User: The target is Quercetin 2,3-dioxygenase C-terminal cupin domain-containing protein, from the Chryseobacterium group.

Target sequence: MLVQTPSKILKSDYRFWDLAPSAAIADVYKNERKVGGTDHTLYEVLEFVIYRDSQNLVTLKADQKAIFLPLYGKIRINNFQKVIEAGEAVIFEASEDQDVFIKNILTDEDADVLVIKFNKKITENSYRINHLDLEIRNKLNFIDTGFSFPGFIGIFDGREVGRYILKERNNGIFGMVINGAFEFQNRLLENRDAVLIWDIEELEFEALSENAIILFFEIPE

Starting minibinder sequence: MTKIFNLDTFDDDDLDELVDLILDGDDDGRPSIEDAVRLAILAARNNGRHEIAFLRPERYTQLNLGYDDDGDLTIRYEAFEDEDDLPFN

Co-folded model of the target and the binder:
């Protein structure tokens, strides 16, 4: 008898896109438990398609950690001089309510940015740039979501298999295909599909296309 | 300023020193910075390299983790206080 672990598949085809003058914004995931989550609870995942030569606003609440992950294009965040592009992530930790501006610096292309928010007790604002080392293929590269609850991204050749042993047995996995297709814990995920999986001890996935990109986080239940 | 730490001998005193360098006299945010440094070390031990930068007021700090010419896994701490000296401009 084959026993599958519990999951919730978030198909990109059913995703709601809010169309604003400067961006299209997709609600990839929203935690329905709104009352203050435990530390490192995944709160929200948004995808921003920021139109050429435009900018958009992301609101952070006190006690939120946000990861800004460019998927395509080049952006600047607030008034920082650093240009951020695919292969880099910006980590904001907010101790107070604040607005974060994302500017697409390209004049001829839209930029695609994933914004991932976690609940976290934060006493002081901090800003970090995490180089993702995507040149290292067929391996999991670390994203700074926290030492106890790591995030990972990897580029895999077709048919390559990846594995991850959860650090905490009671944690779950949020996964999202950034490019291509994967078999992810025995589920078929296509481009920009996401999934929540719980009651697992080891994650296994296989790339079903060339240059396939998978993103996932170990999250507390 | 530049400082190099060898991960083969890296202990809690070295961690405190590195975090103190990143904080540069600012006590706020220590648990978060320590956590980020611990993750960077884990990433480097797993993958042989890792890079992270901290944006502090009037200070840009970069950690480059990787193998040196002697085959030792090290952390290279660098701090930049002049906007013109930033490693990404």

Expert: All structures and binding outcomes here come from computer predictions, not laboratory measurements.

User: The first mutant carries R38I. Arg38, in the binder's second helix, lies against the target's Phe147. What happens?

Expert: Predicted affinity decreases sharply, and the binder cannot be placed reliably. Short, branched isoleucine may lack the reach to cover that ring.

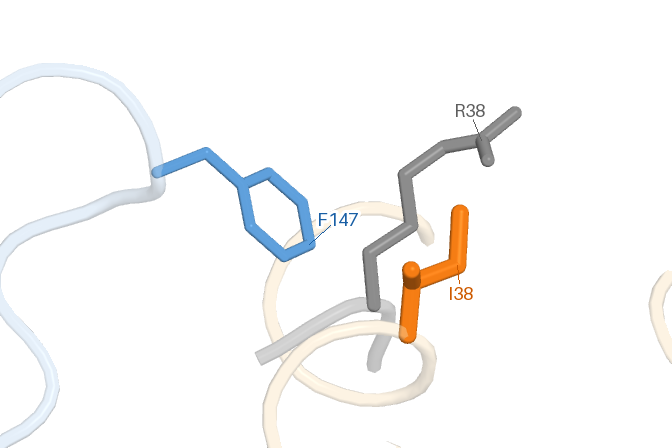
R38I near the target's Phe147, with the old side chain gray, the new one orange and target residues blue. These views use one predicted model apiece and draw its polar contacts as dashes; some don't hold up in repeat predictions, and the text doesn't count them.

User: What about F54S? Phe54, on the binder's second strand, rests against the target's Arg128.

Expert: It is a much poorer predicted binder, with no dependable binding position. An aromatic ring can stack against arginine, which serine cannot do.

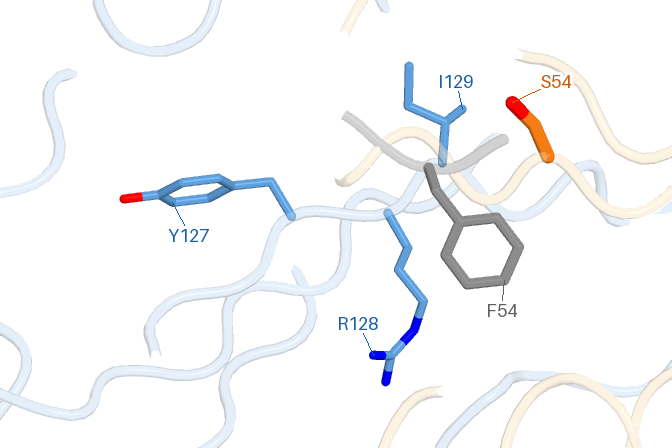
F54S, overlaid on the earlier pose, with the target's Tyr127, Arg128 and Ile129.

User: And L39F with L86M? The binder's helical Leu39 touches the target's Phe142, Asp144 and Phe147, while its loop residue Leu86 has no lasting contact.

Expert: The pair is far inferior by the score. Phe39 keeps only Asp144, and Met86 stays unengaged. Losing the aromatic partners suggests the ring fits badly, though neither change is tested alone.

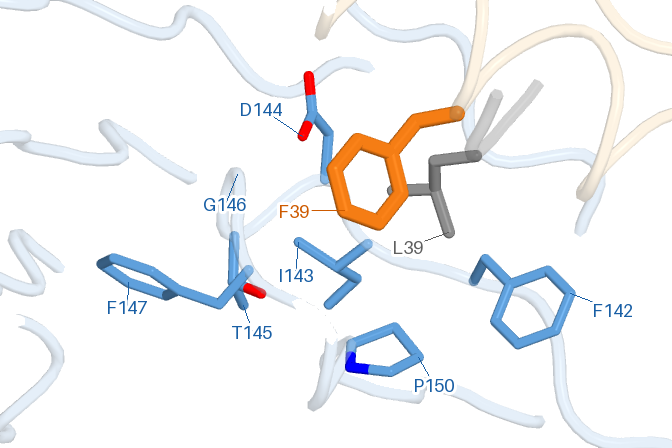
L39F among target residues including Phe142, Asp144 and Phe147.

User: Ser32, in the same binder helix, hydrogen-bonds to the target's Glu93 and Arg128. How does S32W fare?

Expert: It is computed to be highly unfavorable, and the complex becomes uncertain. Tryptophan is probably too bulky for this polar spot.

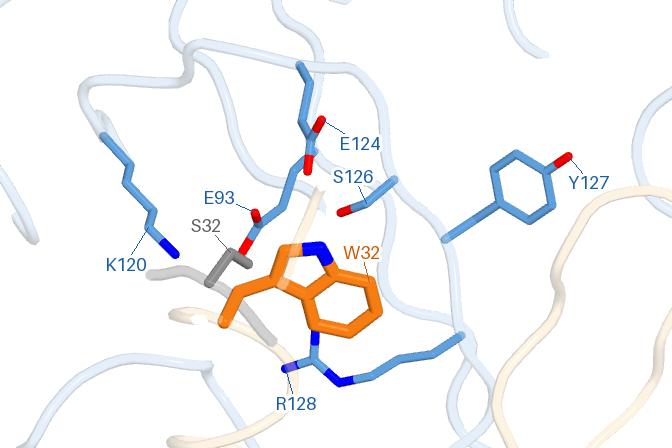
S32W with target residues including Glu93 and Arg128.

User: F88D alters a binder loop residue that leans on the target's Lys82. What follows?

Expert: Predicted affinity decreases steeply, with no trustworthy arrangement. Aspartate could pair with lysine, but the ring's broad surface apparently matters more.

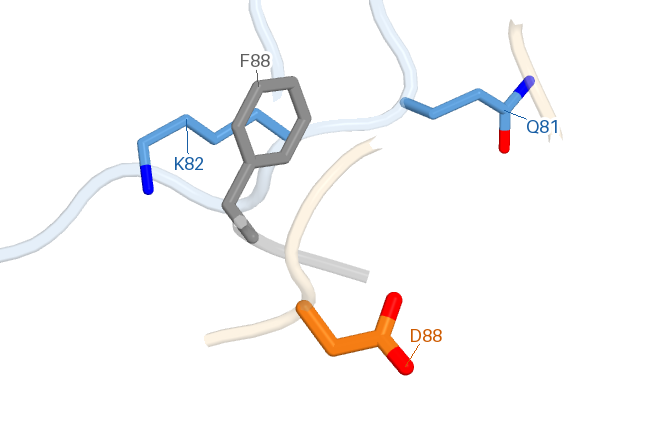
F88D beside the target's Gln81 and Lys82.

User: How about N47A with F54L? The binder's helical Asn47 hydrogen-bonds to the backbone of the target's Leu140, and its Phe54 meets the target's Arg128.

Expert: This is a far poorer predicted binder, without a settled position. Removing either the amide or the ring could be responsible. The starting design remains the current lead.

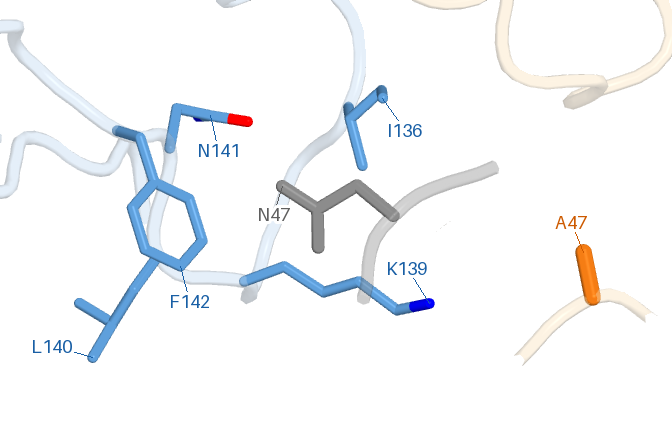
N47A, overlaid on the earlier pose, near the target's Ile136, Leu140 and Asn141.

User: Ala53, on the binder's second strand, pairs backbone to backbone with the target's Ile129. What does A53L do?

Expert: Predicted affinity increases, making this the current lead. Leu53 keeps the pairing and adds side-chain contact with Ile129, probably burying more hydrophobic surface. The binder's Asn46 and Asn47 also gain hydrogen bonds to the target's Lys139.

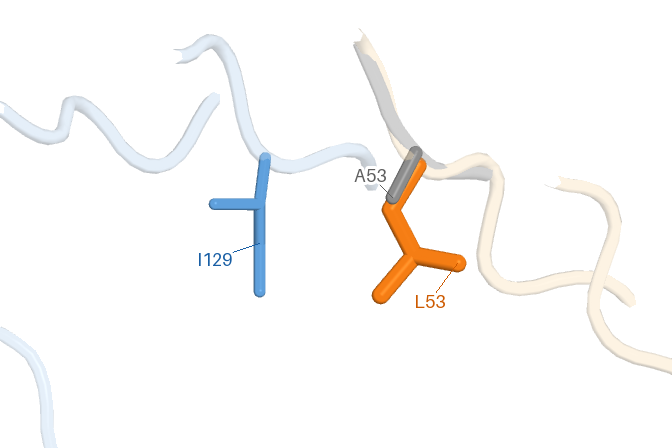
A53L beside the target's Ile129.

User: Next are I52V and D84E. The binder's strand residue Ile52 contacts the target's Arg128, and its loop residue Asp84 grazes the target's Gln81.

Expert: The mutant is superior by the score and becomes the current lead, retaining Leu53. Val52 touches both Arg128 and the target's Asn130, Glu84 has no persistent partner, and the binder's His50 gains a hydrogen bond to the target's Asp133. Smaller valine may let the strand settle better, but the credit belongs to the pair.

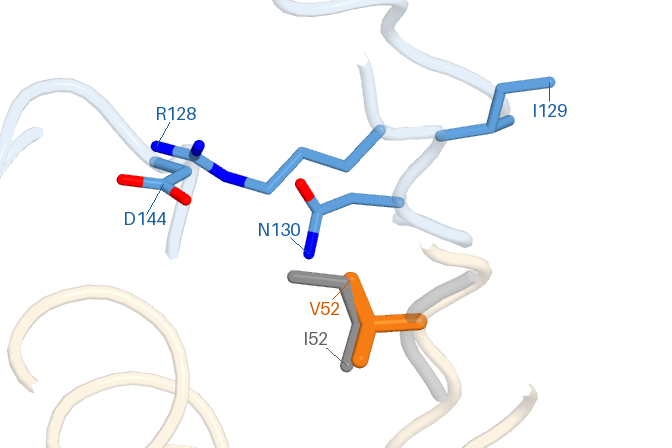
I52V with the target's Arg128, Ile129, Asn130 and Asp144.

User: The binder's Leu55 pairs with the backbone of the target's Tyr127 and touches both that residue and Ile129. What of L55Y?

Expert: It is computed to be strongly unfavorable, with no reliable placement. Tyrosine may crowd the space around Ile129, which the binder's Leu53 also occupies.

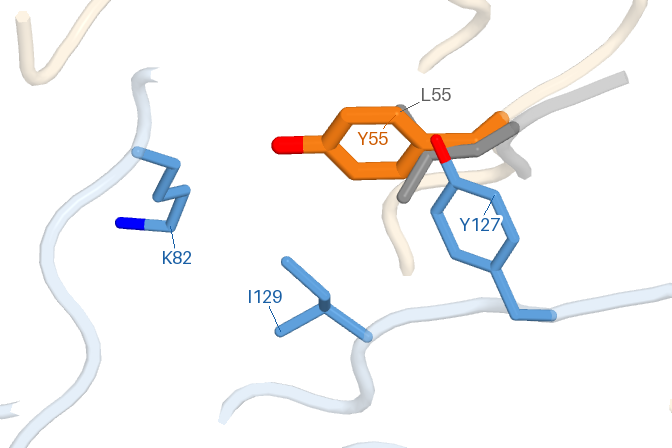
L55Y near the target's Lys82, Tyr127 and Ile129.

User: Suppose L55Y comes with L53A, altering both binder leucines that touch the target's Ile129?

Expert: Predicted affinity decreases relative to the current lead, though less than with L55Y alone. Both backbone pairings survive, and Tyr55 contacts the target's Tyr127 and Ile129. Alanine may make room for the ring, but gives up its own side-chain contact.

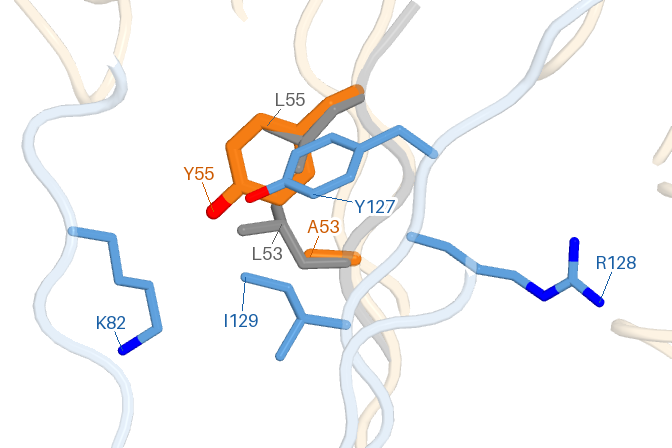
L55Y and L53A with the target's Lys82, Tyr127, Arg128 and Ile129.

User: And L53A alone, where the binder's leucine covers the target's Ile129?

Expert: That is far inferior by the score. Backbone pairing persists, but the side-chain contact disappears, as does the bond from the binder's His50 to the target's Asp133. Leucine's surface appears important, and tyrosine in the previous mutant may partly replace it.

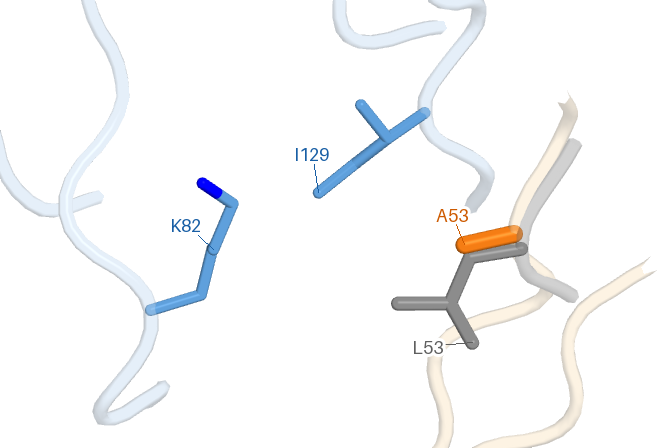
L53A near the target's Lys82 and Ile129.

User: What if D26S accompanies L53A? The binder's loop residue Asp26 sits near the target's like-charged Glu124, and its Leu53 lies against the target's Ile129.

Expert: The combination is a much poorer predicted binder. Ser26 only brushes Glu124, and Ala53 keeps just the backbone pairing. Any relief of repulsion evidently fails to offset losing leucine.

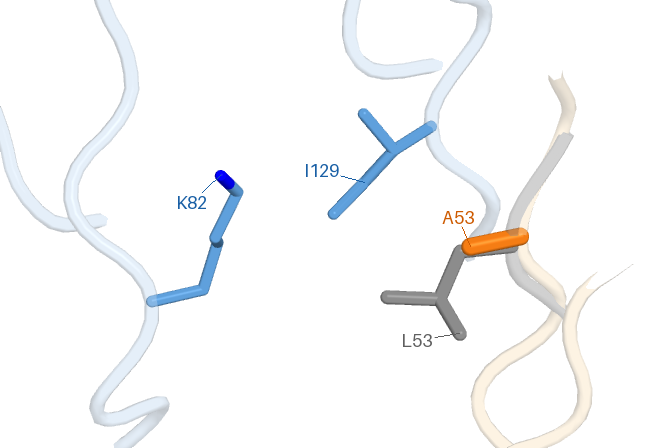
L53A, from the mutant with D26S, beside the target's Lys82 and Ile129.

User: How does L53Q do at that same contact with the target's Ile129?

Expert: Predicted affinity decreases greatly, and the binding position is unresolved. Glutamine has comparable size, so the site seems to need hydrophobic character as well as bulk.

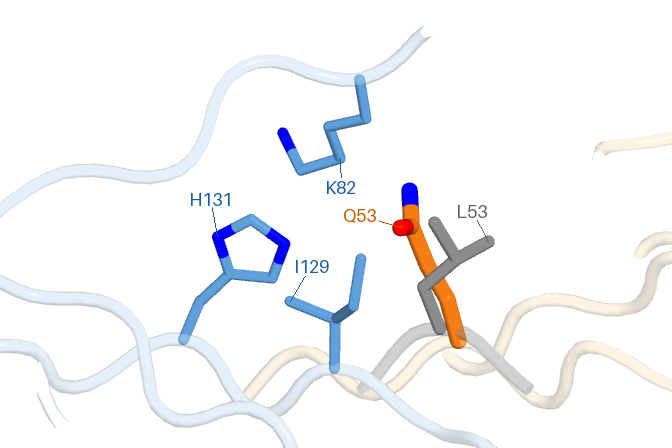
L53Q with the target's Lys82, Ile129 and His131.

User: In the current lead, the binder's Asn47 touches the target's Ile136 and hydrogen-bonds to its Asn141. What about N47V?

Expert: It is computed to be very unfavorable. Valine only skims the target's Ile136, Lys139, Leu140 and Asn141, and the binder's Asn46 and His50 each lose a hydrogen bond. The amide probably anchors this end of the helix.

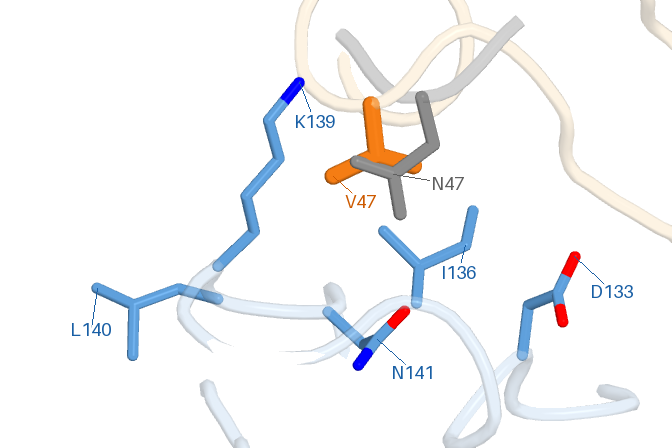
N47V among the target's Asp133, Ile136, Lys139, Leu140 and Asn141.

User: And S32A with V52I? The binder's Ser32 hydrogen-bonds to the target's Glu93, while its Val52 meets the target's Arg128 and Asn130.

Expert: By the score, this is greatly inferior. Ala32 has no stable partner, Ile52 keeps only Arg128, and the binder's His50 loses its bond to the target's Asp133. Either the missing hydroxyl or the larger strand residue could be the cause.

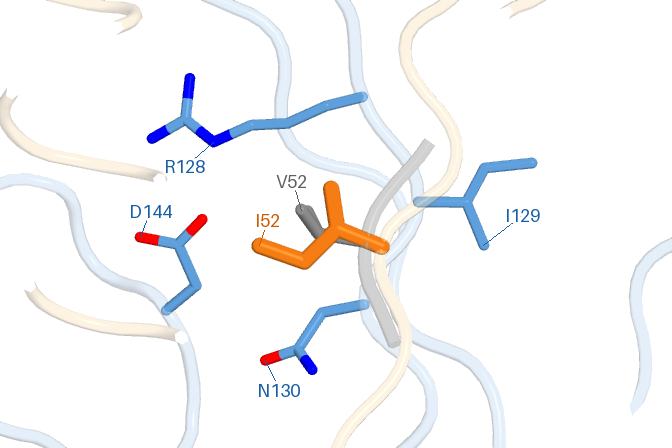
V52I with the target's Arg128, Ile129, Asn130 and Asp144.

User: What about L53A with E81D? The binder's Leu53 touches the target's Ile129, and its loop residue Glu81 has no regular contact.

Expert: Predicted affinity decreases substantially, with no convincing complex. L53A alone already causes a large drop, so the role of E81D is unclear.

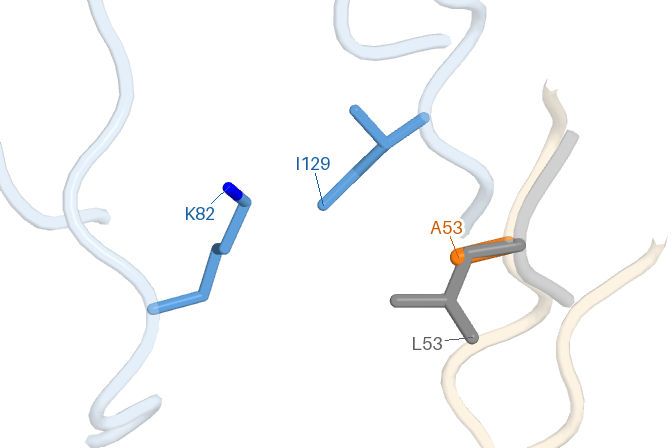
L53A, from the mutant with E81D, near the target's Lys82 and Ile129.

User: D26I replaces the binder's aspartate near the target's Glu124. How does it compare?

Expert: It is a far poorer predicted binder, and its placement is uncertain. The contacts do not explain this, since the change removes an apparent repulsion.

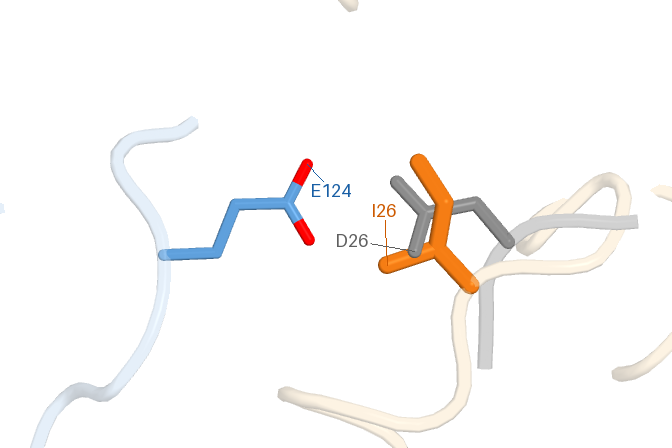
D26I beside the target's Glu124.

User: Which design is best overall, and what does this target want?

Expert: The best carries A53L, I52V and D84E, and is a far better predicted binder than the start.

Final sequence: MTKIFNLDTFDDDDLDELVDLILDGDDDGRPSIEDAVRLAILAARNNGRHEVLFLRPERYTQLNLGYDDDGDLTIRYEAFEDEEDLPFN

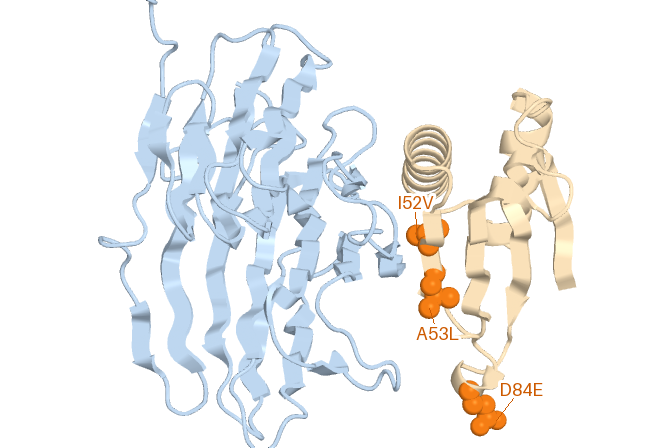
The final complex, with the target pale blue, the binder pale orange and side chains differing from the start as orange spheres.

The predictions favor a binder strand paired with the target's Tyr127, Ile129 and His131. On that strand, they favor leucines at 53 and 55 against Ile129 and phenylalanine at 54 against Arg128. Valine at 52 is favored too, though only tested alongside other changes.

On the binder's helix, they favor Arg38 and probably Leu39 against the target's aromatic patch of Phe142 and Phe147. Small polar Ser32 suits the target's Glu93, and the amide of Asn47 suits its Asn141. In the binder's loops, Phe88 against the target's Lys82 is worth keeping, as is Asp26 despite its like-charged neighbor.

The predictions argue against shrinking binder position 53 or making it polar, putting large rings at 32, 55 and probably 39, stripping the rings from 54 or 88, or losing the hydrogen bond at 47.